Nanobody mutations against a DUF29 protein from Endozoicomonas

The starting design was a 121-residue nanobody (VHH), modelled with one framework face and its CDR3 loop against a DUF29 domain-containing protein from Endozoicomonas. All structures and outcomes here were computed, and none has been tested by experiment. Numbering runs sequentially along each chain, without an antibody numbering scheme.

Target sequence: MKDLYETDYYRWVEQQKEYLTNRQFDQLDVDNLIGEIDDMGSELDTLESRLTTLLLHLLKYDYQVRILNPILPEPYNCRDWMATIDRTRIAIRKLLKKRPHLKSMLNISMNEAYPDGKLLAIKEMNRYVMKHQQLDEHSFPEICPWTFDQVMEEDWLPSSY

Starting design: QVQLVESGGGLVQAGDSLRLSCAASGLSISTYYLGWFRQAPGREREFVASINKDGSRTYGTDSVKGRFAISRDNAKNTMYLQMNSLKPEDTAVYYCAAVGVEADGKIYLYWGQGTQVTVSS

Folding the sequences together gives this model.
């Protein structure tokens, strides 16, 4: 019932489970069930987007510190990228606390996010590396070099110089 | 048109010395920051040594400190890496690099094709 959905969410959930279990499909609150399923899909898209942003900045940090900074006259300190990494980690932790069921999707979400994160890292670094040997798909690993636990470890950054 | 060409690599025994050269064409190295990198199979490319435009400052990674010396000869448009007391861990393809930085912060980065150095125990 729509009233139960708004007044006692837990009891509404148990009631819908009972209707499904007993195949009482005529009694399902279909509109609110569809809304709950849409919310789950939207939050999975959000997780993948945030992992994309996280991986993108970790890849840029790694290239900057390992390749560019050693020969640059004024190394970039990566301060803005580190701030973005910190904020993104917080956002992912909050999302997983709010929607613990996403924890079963972490490996899949990492695998979906890495190709886009890699593509964006290449494009963004190439705005500053001009004319010559710009970065390409060989500048970063084909598969994500890090696990979810590594990228979410507080204060962890890829091997610095 | 720009080309960096490494030479001087080869197979040597631990404790030996080698001198790598990087000859540039299509650019004048005098306006560039120069460096050497190396890459062993299955590993990421890593920094070895760098030198500023006039050669007054050099920088080297800890694992080669005191053993490797980078230098440049702007008149010959060539950079060098003197490698002494070579170890099997130094086995890698060695790449020279040139970096130019424009006033707007854009970076011009050139790489050589690499030269193999193999140090047997």
């Amino acid at each position: 019932m729509k009233d139960l959905y708004e007044t006692d969410y837990y009891r509404w959930v148990e009631q819908q489970k009972e209707y499904l279990t007993n195949r009482q499909f005529d009694q399902l609150d279909v509109d609110n069930l569809i809304g709950e399923i849409d919310d789950m899909g939207s939050e999975l898209d959000t997780l993948e987007s945030r992992l994309t942003t996280l991986l993108l900045h970790l890849l840029k940090y790694d290239y900057q510190v390992r390749i560019l900074n050693p020969i640059l006259p004024e190394p970039y300190n990566c301060r803005d990228w580190m701030a973005t990494i910190d904020r993104t980690r917080i956002a992912i932790r909050k999302l997983l606390k709010k929607r613990p069921h996403l924890k079963s999707m972490l490996n899949i979400s990492m695998n979906e996010a890495y190709p886009d994160g890699k593509l964006l890292a290449i494009k963004e670094m190439n705005r500053y590396v001009m004319k010559h040997q710009q970065l390409d798909e060989h500048s970063f690993p084909e598969i994500c070099p890090w696990t979810f636990d590594q990228v979410m470890e507080e204060d962890w950054l890829p091997s610095s110089y | 048109q720009v080309q960096l060409v490494e030479s001087g690599g080869g197979l040597v025994q631990a404790g030996d010395s080698l001198r790598l050269s990087c000859a540039a064409s299509g650019l004048s190295i005098s306006t560039y920051y120069l460096g050497w990198f190396r890459q062993a199979p299955g590993r990421e490319r890593e920094f070895v040594a760098s030198i500023n435009k006039d050669g007054s400052r050099t920088y080297g990674t800890d694992s080669v400190k005191g053993r490797f010396a980078i230098s440049r000869d702007n008149a010959k448009n060539t950079m060098y890496l003197q490698m002494n007391s070579l170890k099997p861990e130094d086995t890698a393809v060695y790449y020279c690099a040139a970096v130019g930085v424009e006033a707007d912060g854009k970076i011009y980065l050139y790489w050589g094709q690499g030269t193999q150095v193999t140090v047997s125990s």

The binder covered two patches. On the target stretch from Arg66 to Pro73, mostly helical and hydrophobic, Ile71 met the binder's Phe37, Phe47, Ser50 and Val99. Binder Ser50 also hydrogen-bonded to the backbone of target Pro70, Tyr33 rested on Pro73, and Glu44 formed a salt bridge with Arg66. At the second patch, binder residues 106 to 111 ran along target Tyr128 to Gln133, with Ile107 making backbone hydrogen bonds to Tyr128 and Met130. Each step was built on the baseline, the best design up to that point, and compared with it.

In the first step, the binder bearing serine 50 to aspartate and alanine 97 to leucine was predicted to fall far short of the baseline. It could not be placed reliably on the target, so its contacts are unknown. Aspartate would normally be unable to donate the hydrogen bond that Ser50 gave to target Pro70, and it would put a charge beside Ile71. Leucine may have been too bulky where Ala97 just grazed Ile71. Either could have been responsible.

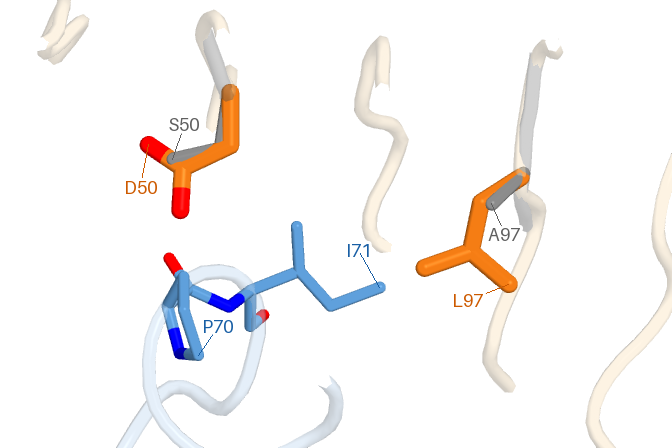
Serine 50 to aspartate and alanine 97 to leucine, overlaid on the earlier design's pose near target Pro70 and Ile71, with old side chains gray, new ones orange and target residues blue. Here and below, any dashes link polar atoms that lie close in one sampled model; only those that persist from model to model count as bonds in the text.

For predicted binding, tyrosine 33 to serine with leucine 34 to isoleucine was inconsequential. The small serine gave up most of the ring's contact with target Pro73, and position 34 lost its faint touch on Ile71, while binder Val99 picked up Leu72. The aromatic ring in CDR1 appeared dispensable, and the baseline stayed as it was.

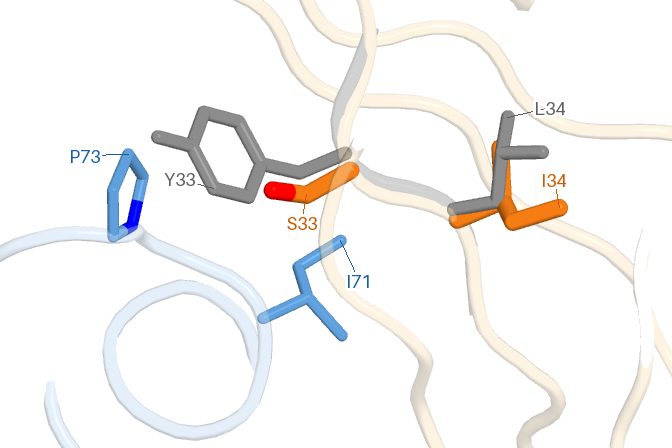
Tyrosine 33 to serine and leucine 34 to isoleucine, with target Ile71 and Pro73.

With valine 99 to alanine and glycine 100 to threonine swapped in, the design ended up a stronger binder in the prediction. Ala99 still lay against target Ile71, and Thr100, like the glycine, made no lasting contact. The differences were nearby: binder Tyr33 reached Ile71 as Ser50 drew away from it, Val101 met Leu72, and Lys106 hydrogen-bonded to the backbone of Arg127. Threonine is less flexible than glycine and may have steadied CDR3, but the mutations were not tested separately. Both entered the baseline.

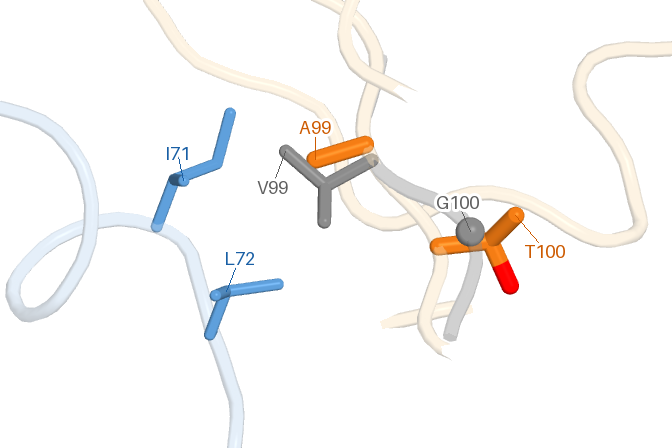
Valine 99 to alanine and glycine 100 to threonine, with target Ile71 and Leu72.

The binder carrying leucine 34 to methionine and valine 101 to leucine was computed to perform like the baseline. Met34 only brushed target Ile71, as leucine had. Leu101, though larger than valine, made less contact with Leu72, and binder Ile107 no longer leaned on Tyr128. These contacts seemed to count for little, and neither mutation was kept.

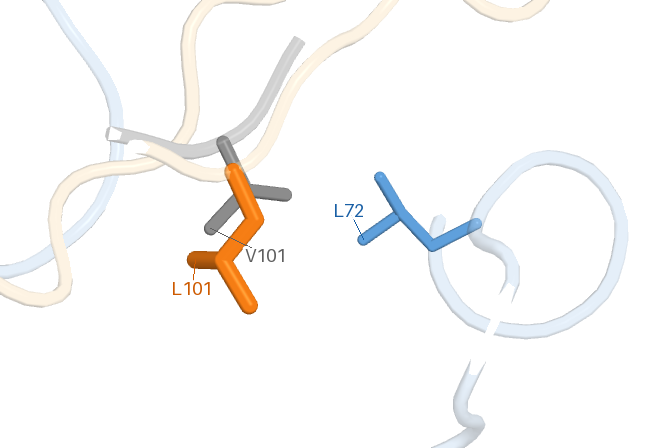
Valine 101 to leucine, with target Leu72.

Isoleucine 107 to methionine with tyrosine 108 to aspartate was beneficial for modelled binding. The backbone hydrogen bonds of position 107 moved along the target by one residue, from Tyr128 and Met130 to Val129 and Lys131, and the methionine reached Leu68 as well as Leu72. Where Tyr108 had rested on target Met130, Asp108 hydrogen-bonded to His132. Binder Glu102 now touched Lys131, Asp104 formed a salt bridge with it, and Lys106 met Tyr128. The shifted loop plausibly gained by setting acidic side chains beside the target's lysine and histidine. Both mutations were carried forward.

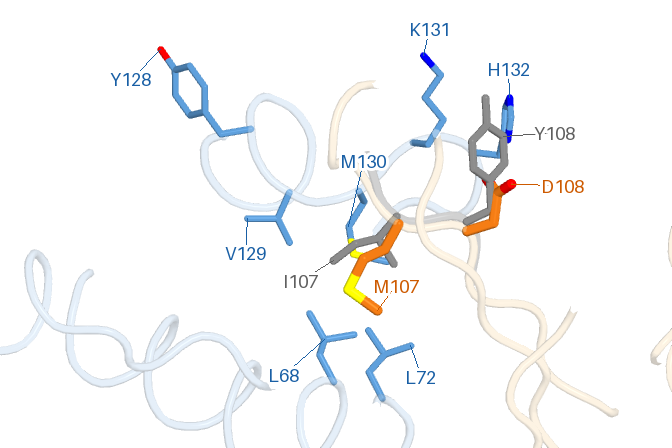
Isoleucine 107 to methionine and tyrosine 108 to aspartate, with target Leu68, Leu72 and Tyr128 to His132.

Swapping in tyrosine 33 to isoleucine and glutamate 102 to glutamine gave a weaker predicted binder. Ile33 kept the contacts with target Ile71 and Pro73 and added Leu72. The neutral Gln102, however, left Lys131 and only skimmed Met130. Binder Asp104 lost its salt bridge, Lys106 lost its hold on Arg127 and Lys131, and Met107 regained the earlier backbone pairing with Tyr128 and Met130. Removing a negative charge near Lys131 may have loosened the loop. The baseline was unchanged.

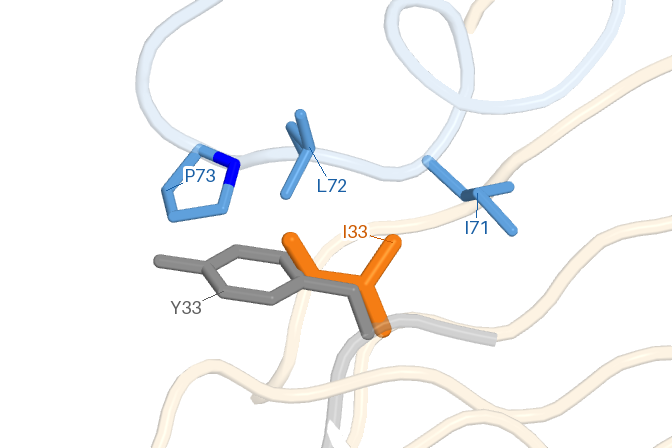
Tyrosine 33 to isoleucine, with target Ile71, Leu72 and Pro73.

The binder with tyrosine 33 to isoleucine and valine 101 to serine was predicted to match the baseline. Ile33 again lay across target Ile71, Leu72 and Pro73, while Ser101 kept little of the valine's contact with Leu72. The salt bridge to Lys131 passed from binder Asp104 to Glu102, so either acid seemed able to supply it. The mutations were not adopted, but the tolerance of Ile33 made Gln102 the likelier cause of the previous loss.

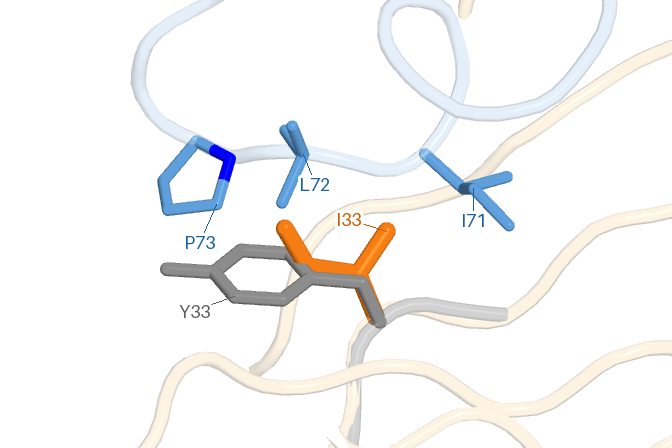
Tyrosine 33 to isoleucine in the variant that also carried Ser101, with target Ile71, Leu72 and Pro73.

For computed binding, alanine 97 to proline with leucine 109 to isoleucine was harmful. Pro97 pressed more closely on target Ile71 than alanine had, and Ile109 kept Met130 while adding contact and a backbone hydrogen bond with Gln134. These gains do not explain the result. Proline lacks a backbone NH and may have disturbed the strand leading into CDR3. Both mutations were dropped.

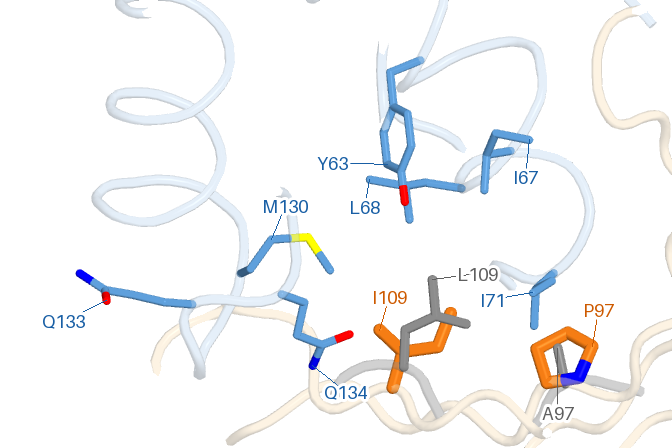
Alanine 97 to proline and leucine 109 to isoleucine, with target residues including Ile71, Met130 and Gln134.

With tyrosine 33 to lysine and valine 101 to serine, the design became a much weaker binder in the prediction and was set aside. Lys33 hydrogen-bonded to the backbone of target Pro70 and kept Ile71 but lost Pro73, which Ser101 only grazed. In CDR3, Glu102 and Asp104 let go of Lys131, Lys106 lost its bond to Arg127, and Met107 paired with Tyr128 and Met130 again. The same Ser101 had been tolerated alongside Ile33, which points to the lysine. Its charge probably suited this hydrophobic patch poorly.

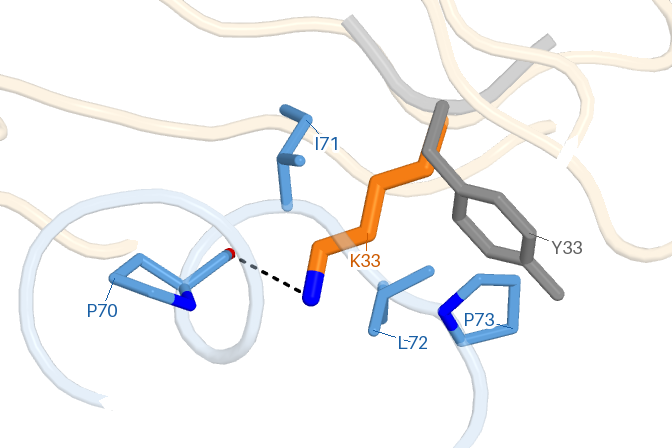
Tyrosine 33 to lysine, with target Pro70, Ile71, Leu72 and Pro73.

The binder bearing tyrosine 33 to asparagine and lysine 106 to phenylalanine came out level with the baseline in predicted binding. Asn33 traded the Pro73 contact for a hydrogen bond to the backbone of target Ile71. Phe106 stayed against Tyr128 and Lys131 but gave up Val129, Met130 and the bond to Arg127. That bond was apparently not essential, unless the asparagine made up for it. Neither mutation was retained.

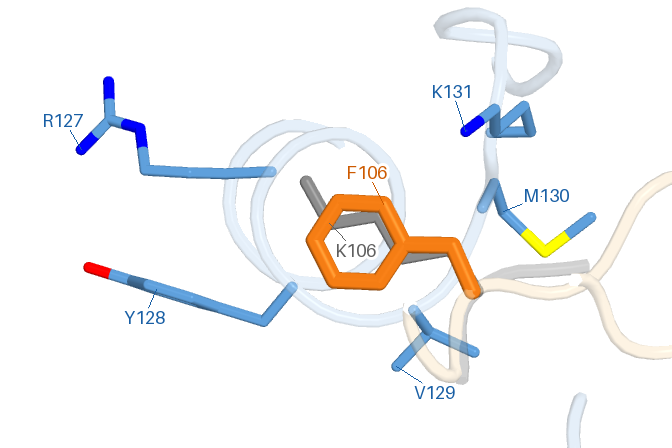
Lysine 106 to phenylalanine, with target Arg127 to Lys131.

Lysine 106 to histidine with aspartate 108 to leucine was very harmful to predicted binding. His106 made only glancing contact with target Arg127, Tyr128 and Met130, where lysine had lain along the whole segment. Leu108, whose side chain cannot hydrogen-bond, left His132 for Met130. Two neighboring holds on the target weakened together, so the loss could not be assigned to one, and the baseline stood.

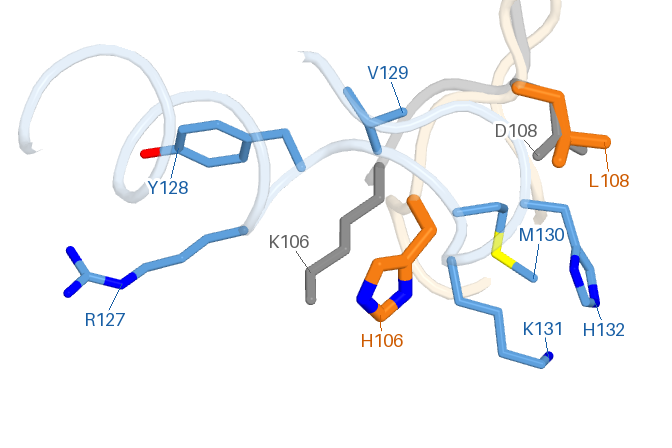
Lysine 106 to histidine and aspartate 108 to leucine, with target Arg127 to His132.

Swapping in leucine 34 to valine and alanine 97 to glycine left a weaker modelled binder, which was not kept. Both positions had only fringe contact with target Ile71 before and after, so the interface offers no explanation. Smaller side chains here may have given less support to the nanobody's own fold.

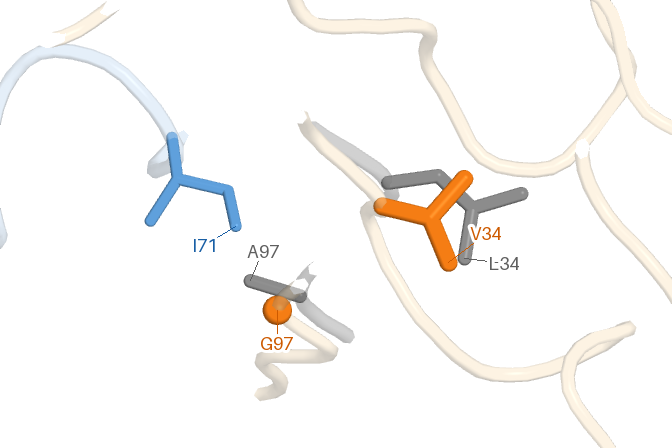
Leucine 34 to valine and alanine 97 to glycine, with target Ile71.

The binder carrying aspartate 108 to threonine and tyrosine 110 to serine was predicted to underperform the baseline by a wide margin. Thr108 moved from target His132 to Met130, and Ser110 hydrogen-bonded to Gln133, which the tyrosine had leaned on. Met107 again took up the earlier backbone pairing, the acids lost Lys131, and Lys106 lost Arg127. Both replacements of Asp108 had now lost His132 and fared badly, suggesting that the aspartate helped position the loop, although each came with a second mutation. The variant was discarded.

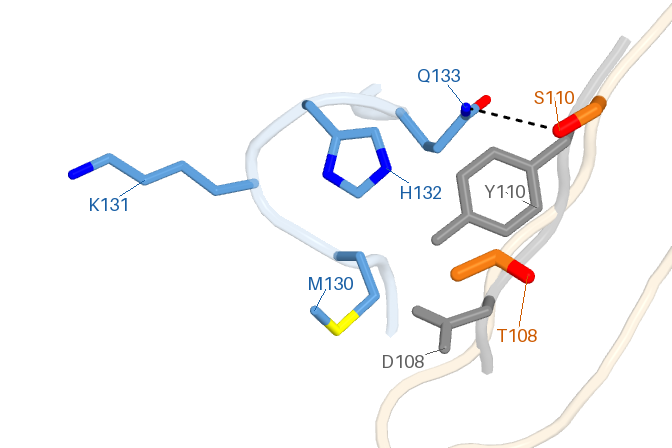
Aspartate 108 to threonine and tyrosine 110 to serine, with target Met130 to Gln133.

For predicted binding, leucine 34 to isoleucine with serine 50 to leucine was detrimental. Leu50 gained hydrophobic contact with target Ile71 at the cost of the hydrogen bond to Pro70, and Ile34 made no lasting contact. Since Ile34 had been tolerated in an earlier step, the likelier cause was the loss of the small hydrogen-bond donor at 50. The baseline kept its residues.

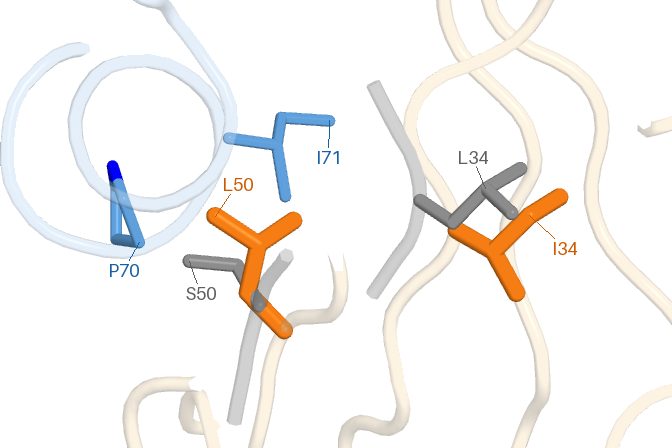
Serine 50 to leucine and leucine 34 to isoleucine, with target Pro70 and Ile71.

With alanine 99 to leucine and methionine 107 to isoleucine, the design ended up a stronger predicted binder and became the baseline. Leu99 spanned target Ile71 and Leu72, where alanine had reached only Ile71. Ile107 kept Leu68, Leu72 and the backbone pairing with Val129 and Lys131, and added Met130, while Asp108 gained a hydrogen bond to Gln134. Fuller hydrophobic packing probably helped, though the share of each mutation is unknown. The shifted pairing survived the return to isoleucine, so it did not require methionine.

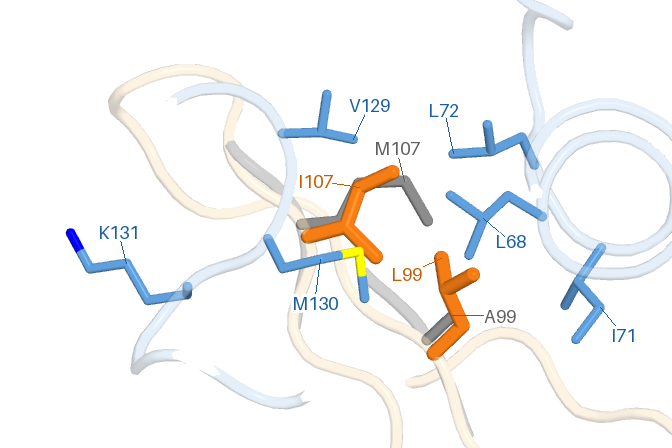
Alanine 99 to leucine and methionine 107 to isoleucine, with target Leu68, Ile71, Leu72 and Val129 to Lys131.

That design was the best overall, with a confidently modelled interface and predicted binding far better than the start's. Its net mutations were valine 99 to leucine, glycine 100 to threonine and tyrosine 108 to aspartate.

Final design: QVQLVESGGGLVQAGDSLRLSCAASGLSISTYYLGWFRQAPGREREFVASINKDGSRTYGTDSVKGRFAISRDNAKNTMYLQMNSLKPEDTAVYYCAALTVEADGKIDLYWGQGTQVTVSS

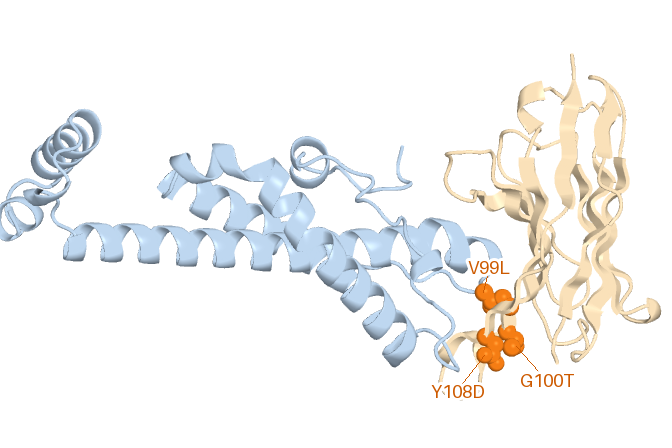
The final complex, with the target pale blue, the binder pale orange and the side chains that differ from the start as orange spheres.

Overall, the predictions favored hydrophobic cover for the target's Ile67, Leu68, Ile71 and Leu72, supplied by binder Leu99 and Ile107 and the framework's Phe37 and Trp111. Around that cover they favored a small donor, Ser50, for the Pro70 backbone, while the untested Phe47, Glu44 and Arg45 held Pro70 and Arg66. At the second patch they favored CDR3 pairing with the backbone of target Val129 and Lys131, acids at binder 102 and 104 near Lys131, aspartate at 108 for His132 and Gln134, and lysine or possibly phenylalanine at 106 against Tyr128. Binder positions 33 and 101 accepted several uncharged side chains. The changes to avoid, as far as paired mutations could show, were lysine at 33, replacing Ser50 or Ala97, and removing the negative charge at 102 or 108.